# Fitting a minibinder to tubulin-specific chaperone C

This site on tubulin-specific chaperone C poses a problem of mixed chemistry. Its strands and loops set arginines and acidic groups beside small polar side chains and exposed hydrophobic ones. A binder must cover the hydrophobic groups without stranding the charged ones.

Target sequence: GPGPPLCGFRGAEGQVLELGPDELRQQDVVLAELCSCRVLLRGNPNTLRVSGCRNCTVLCGPVSTSVMVDGCHGCTLALACQQLRTHATRDTQLYTAVVSRTILEGCASIRLAPYSWTYPGIEADFEASGLDLQHCHCDLVDDFNWLVPDQPSPNWSIIRKDEQVTCWD

Starting minibinder, 84 residues: MLYEMVFLDVKGKTEKEIEELTRKVTEAFLKENGAKEVSLKKLFPDDPKLFEVKLIDEDGNEKKGFAYRGIAGKNTHLLKIDIL

Computed backbone of the complex, before any changes:
């Protein structure tokens, strides 16, 4: 229904989609139902929601608060944020810098690596975000479907260094 | 720096009642651990499971974090409290 305009993209297929700092500054961004898209968000949103996306690459500048990934399959996401929640998502690679512990719920075949995306102006975006990079992690995970102490979850793993993407052009 | 997981008994409760329980348990835990003022705000308006938490600690410093509720069983949810 009608409401305030949403920042983001919905329903696109096979496209390269971009937003810059002016569109993103402290906005709540939604990416929904994208298929085979490459999404470049060069800026500092307040929140990011990625829902129902398949076979997409999403590269996002630092998010001031939270990212929610829901119902995604076959995606590669570069995300920096305070809190990351991944729900009902599978076969997906997450390159992250997260201050809190990453939440997984209903997930399988999740592969994690450090956040490595860069673009001109990213340093100013990190400063504006308030993220404490000295306390960011990619491998501190709470898997709500694996509550076994001292045993690693079978639902996620670390991407081997020689398999990690380091040039995102 | 506080990190805690708390089991919530949700048997027979509506979503509104579970949300109120989440607020009460989060606030009580943080006050027991020294917080003077605690507020919870939905981070996404349509998501009843995730709250941004702001508090004033014993020393008067502002702190923030998150409270997240996940399903752990038929009548049990798990509440994660993470103060950054």

All structures and outcomes here are computed rather than measured, and real binding may differ. Each variant alters the binder and is compared with the baseline, the best design up to that point.

## Gly70→Val

Gly70, in the binder's fourth strand, only grazes target Glu105 and Phe144. Valine is expected to hurt. The variant has no reliable pose, but a branched side chain may need more room than this position offers.

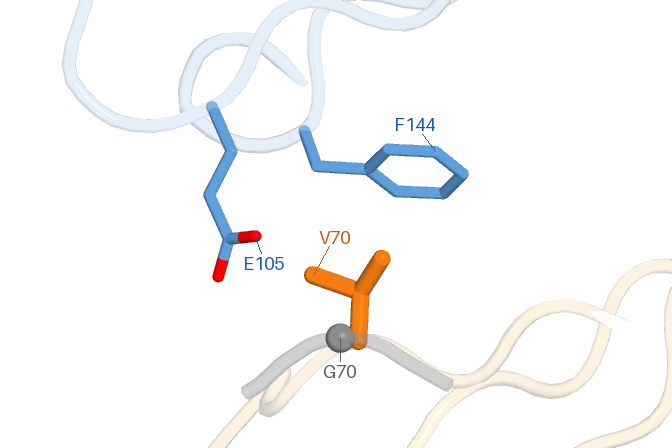
Gly70→Val near target Glu105 and Phe144, with the old residue gray, the new one orange and target residues blue. These views use one predicted model apiece and draw its polar contacts as dashes; some don't hold up in repeat predictions, and the text doesn't count them.

## Tyr3→Lys/Lys64→Glu

Tyr3, in the first strand, rests against target Arg101 and hydrogen-bonds to Asp142; Lys64, in the fourth, has no lasting partner. The pair ranks far worse, with no dependable pose. Replacing a ring with a positive charge beside arginine could be responsible, though the effects cannot be separated.

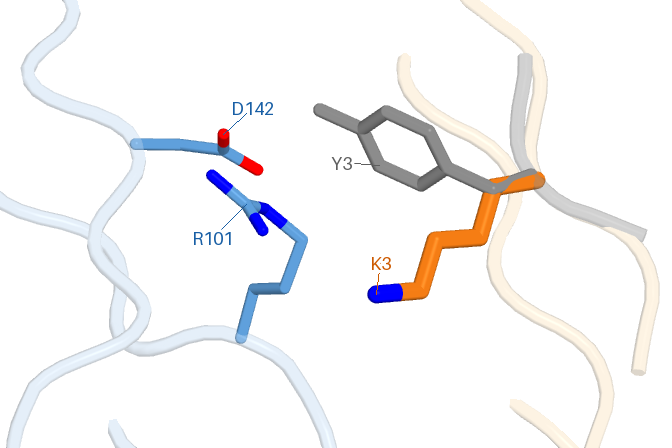
Tyr3→Lys, overlaid on the baseline pose, with target Arg101 and Asp142.

## Leu50→Lys

Leu50, in the third strand, lies against target Gln83. Lysine is strongly disfavored by the calculation. Its placement is uncertain, but repulsion from nearby target Arg85 is plausible.

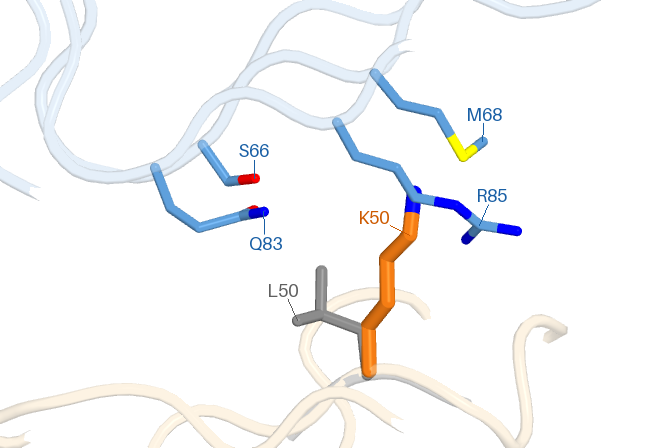
Leu50→Lys, overlaid on the baseline pose, with target Ser66, Met68, Gln83 and Arg85.

## Leu50→Val/Gly70→Pro

These changes replace the leucine against target Gln83 and the glycine skirting Glu105 and Phe144. Together they are predicted to be harmful, and no convincing pose emerges. Proline could disrupt the strand, although valine may also contribute.

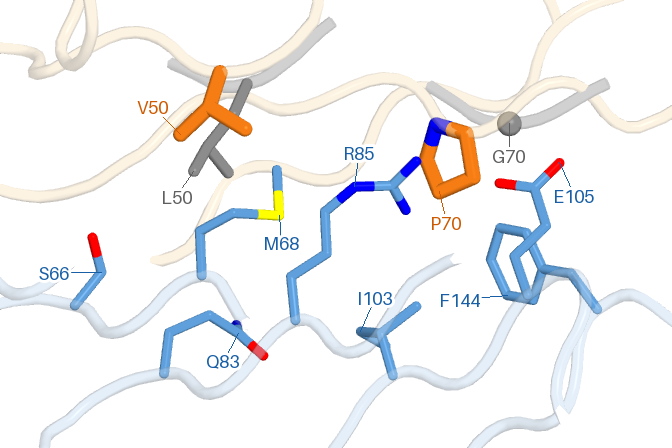
Leu50→Val/Gly70→Pro with target residues including Gln83, Arg85, Glu105 and Phe144.

## Phe44→Trp

Phe44, in a binder loop, covers target Thr47 and Met68. Tryptophan ranks far better and enters the baseline. It keeps these contacts and reaches target Arg49 and Ser66, so the larger ring probably covers surface that phenylalanine leaves open. Elsewhere, binder Tyr3 settles against target Asp142, and binder Met5 against Phe144.

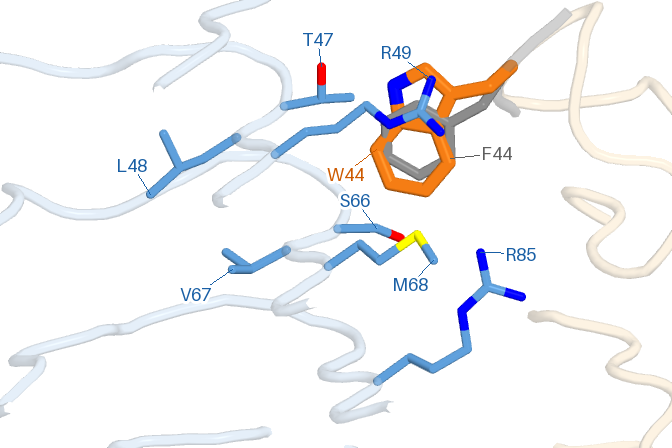
Phe44→Trp with target Thr47, Arg49, Ser66 and Met68.

## Asp46→Tyr

Asp46, in the same loop, forms a salt bridge with target Arg49. Tyrosine is disfavored by the calculation. Its ring lies against the arginine, but this contact apparently cannot replace the charge pairing.

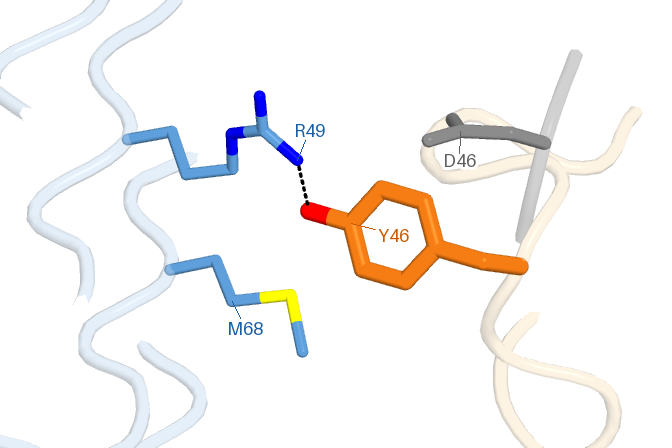
Asp46→Tyr with target Arg49 and Met68.

## Leu50→Arg

Arginine replaces the leucine touching target Gln83. The variant ranks far worse and lacks a trustworthy pose. As with lysine, a long, positive side chain seems ill suited to the neighborhood of target Arg85.

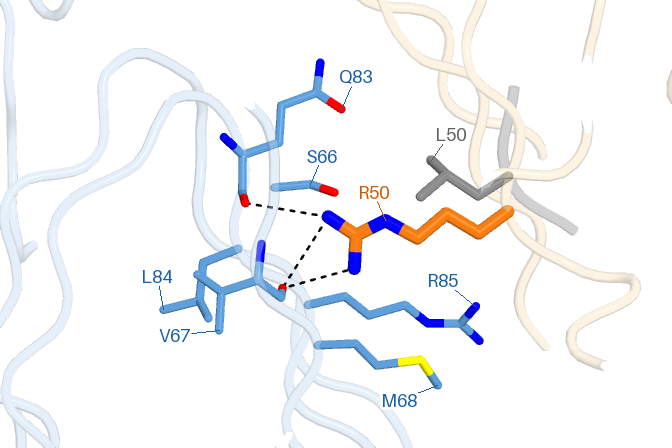
Leu50→Arg with target Ser66, Met68, Gln83 and Arg85.

## Asp82→Phe

Asp82, in the fifth strand, lightly touches target Ser100 and Arg101. Phenylalanine is expected to hurt considerably. It meets Ser100, but binder Tyr3 and Met5 lose packing against target Asp142, and Met5 also leaves Phe144. A bulky ring beside this polar loop may shift the neighboring interface.

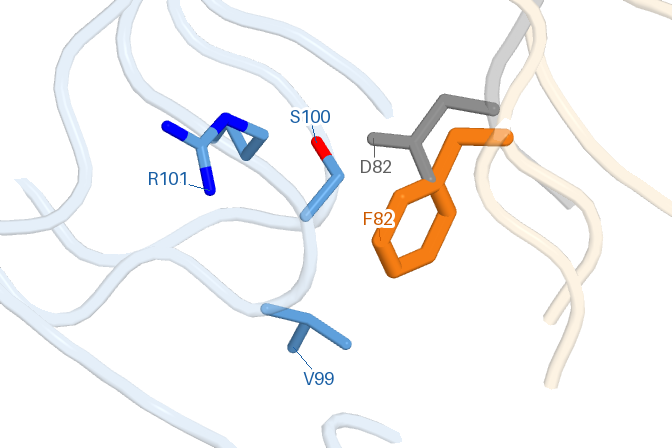
Asp82→Phe with target Val99, Ser100 and Arg101.

## Lys80→Gln

Lys80, also in the fifth strand, touches target Ile103, forms a salt bridge with Asp142 and hydrogen-bonds to the Arg101 backbone. Glutamine is favored by the calculation and is carried forward. It hydrogen-bonds to Asp142 and lies against both Ile103 and Phe144. A neutral amide may suit this partly hydrophobic setting because it keeps polar bonding without burying a charge.

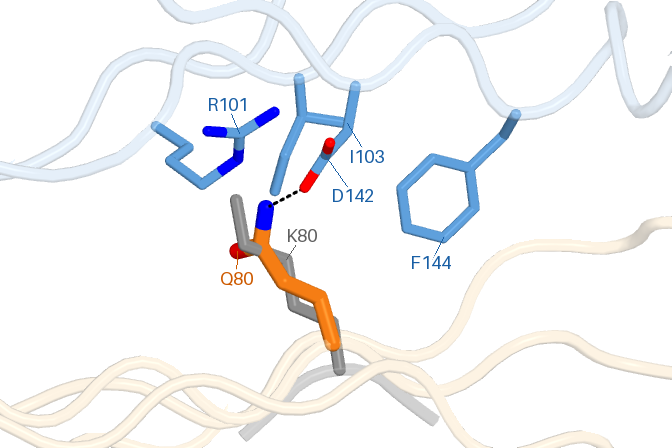
Lys80→Gln with target Arg101, Ile103, Asp142 and Phe144.

## Leu43→Tyr

Loop residue Leu43 sits against target Thr47 and Thr65. Tyrosine is predicted to be very harmful. It touches Thr65 and Ser66, while binder Leu50 loses target Gln83 and binder Tyr3 loses packing against Asp142. The ring may be too large to let the surfaces settle together.

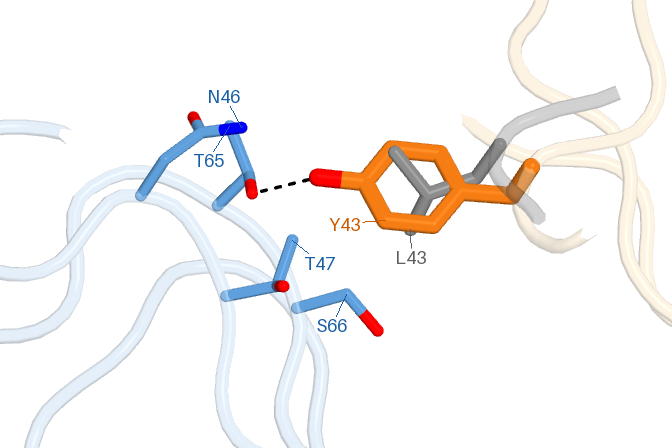
Leu43→Tyr with target Asn46, Thr47, Thr65 and Ser66.

## Met5→Leu/Leu50→Asn

Met5, in the first strand, contacts target Asp142 and Phe144, while Leu50 rests on Gln83. The combination is expected to help and becomes the baseline. Leu5 keeps only Asp142, Asn50 hydrogen-bonds to Gln83, and binder Tyr68 gains a hydrogen bond to target Arg85. A short, neutral amide plausibly suits position 50, but neither change can take the credit alone.

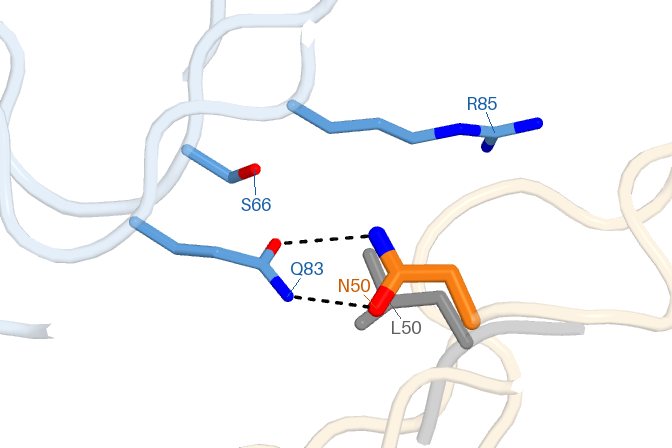
Leu50→Asn with target Ser66, Gln83 and Arg85.

## Asp47→Asn/Leu84→Met

Loop residue Asp47 forms a salt bridge with target Arg85, and the terminal Leu84 covers target Gln82, Val99 and Ser100. This variant ranks worse. Asn47 finds no stable partner, and Met84 retains only Gln82. Either the lost charge pair or the reduced packing could account for the result.

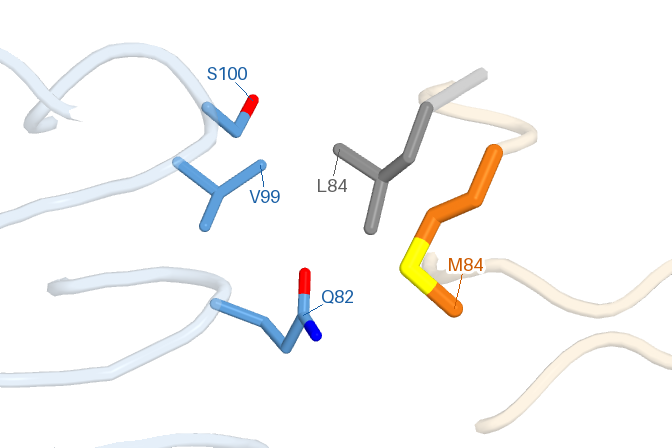
Leu84→Met with target Gln82, Val99 and Ser100.

## Gln80→Leu/Asp82→Ser

In the current baseline, Gln80 and Asp82 both hydrogen-bond to the target's Arg101 backbone. Gln80 also engages Asp142, Ile103 and Phe144, and Asp82 touches Ser100. The double change is predicted to be harmful. Leu80 keeps only Ile103, and Ser82 bonds to target Gln83 instead. The loss of polar contacts around Arg101 and Asp142 is a likely cause.

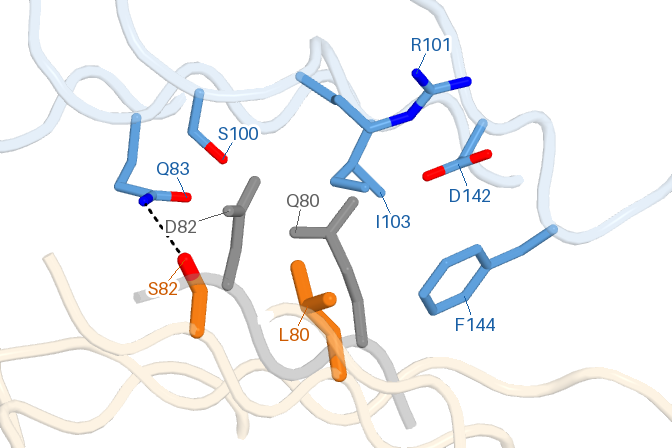
Gln80→Leu/Asp82→Ser with target Gln83, Ser100, Arg101, Ile103, Asp142 and Phe144.

## Leu84→Pro

Leu84 again starts against target Gln82, Val99 and Ser100. Proline is predicted to be harmless, ranking about the same, and the baseline keeps leucine. Pro84 only brushes target Gln82 and Gln83, while contacts elsewhere are both gained and lost. Close packing at this terminus appears dispensable.

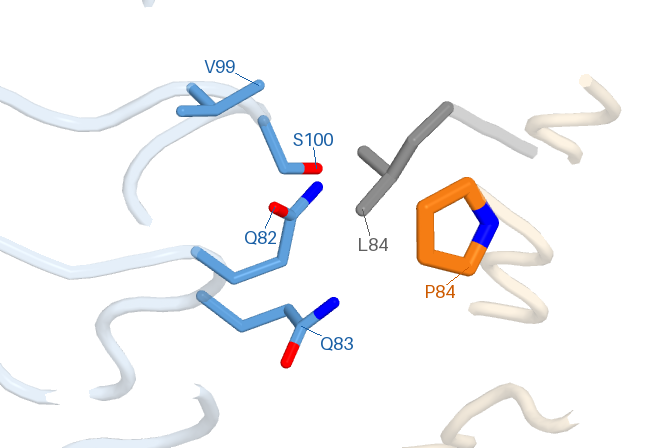
Leu84→Pro with target Gln82, Gln83, Val99 and Ser100.

## Leu78→Val/Gln80→Lys

Leu78, in the fifth strand, rests on target Phe144, as does Gln80 alongside its hydrogen bonds to Asp142 and the Arg101 backbone. The pair is strongly disfavored by the calculation. Val78 still reaches Phe144; Lys80 regains the Asp142 salt bridge but leaves the ring. This agrees with the earlier preference for glutamine, though the shorter valine may add to the penalty.

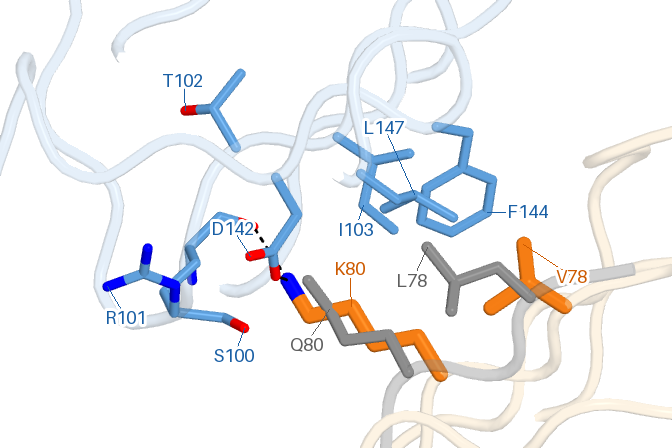
Leu78→Val/Gln80→Lys with target Arg101, Ile103, Asp142 and Phe144.

## Leu43→Val/Lys49→Ser

Leu43 now touches target Thr65 and Ser66. Loop residue Lys49 forms a salt bridge with target Glu105 but lies near the like charge of Arg85. The variant ranks better and is kept. Both new side chains make only glancing contact, while binder Trp44 gains a hydrogen bond to target Thr47 and binder Asn50 settles against Arg85. Reduced crowding, relief of repulsion or both may outweigh the lost salt bridge.

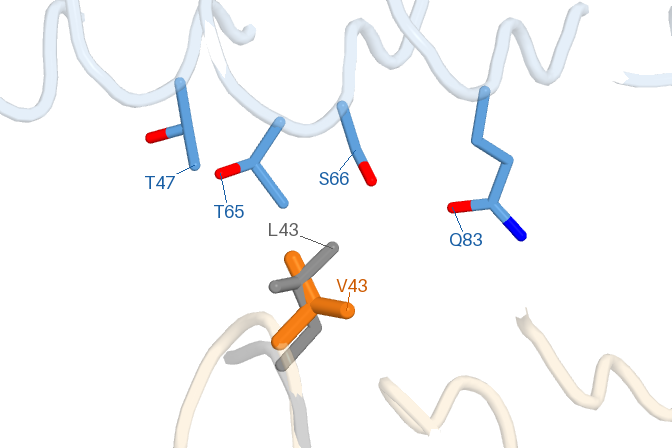
Leu43→Val with target Thr47, Thr65, Ser66 and Gln83.

## The resulting design

The best design overall carries Met5→Leu/Leu43→Val/Phe44→Trp/Lys49→Ser/Leu50→Asn/Lys80→Gln. It ranks far better than the start, and its interface is predicted with confidence.

Final sequence: MLYELVFLDVKGKTEKEIEELTRKVTEAFLKENGAKEVSLKKVWPDDPSNFEVKLIDEDGNEKKGFAYRGIAGKNTHLLQIDIL

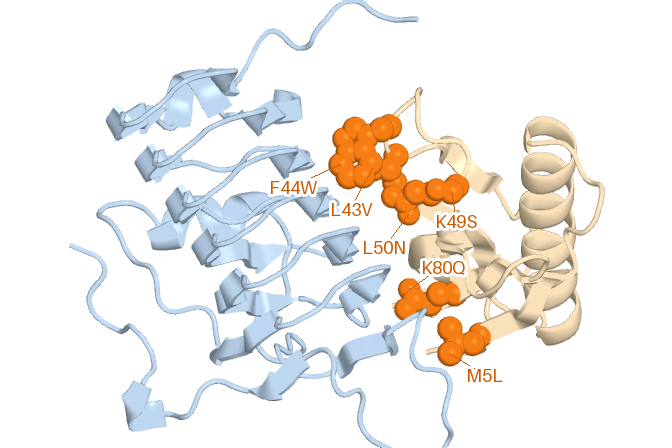
The whole final complex, with the target pale blue, the binder pale orange and side chains that differ from the start as orange spheres.

## What this target wants

The predictions favor tryptophan at binder position 44, spanning target Thr47, Arg49, Ser66 and Met68, and glutamine at 80, bonding to Asp142 while touching Ile103 and Phe144. They also favor keeping the binder's Asp46 opposite target Arg49 and its Asp82 beside the Ser100–Arg101 loop.

Support from combined changes is less direct. It points to binder Tyr3 against target Arg101, Asp47 paired with Arg85, Asn50 bonded to Gln83, Leu78 on Phe144, and small neutral residues at binder positions 43 and 49. Binder Phe66 and Tyr68 and the backbone of Ile71 also carry the modelled interface, but remain untested.

The calculation disfavors positive charge at binder position 50, aromatic rings at 43, 46 and 82, and valine in place of Gly70. A salt bridge is not automatically an advantage here: where target charges adjoin hydrophobic groups or opposite charges, the predictions can favor a neutral polar side chain.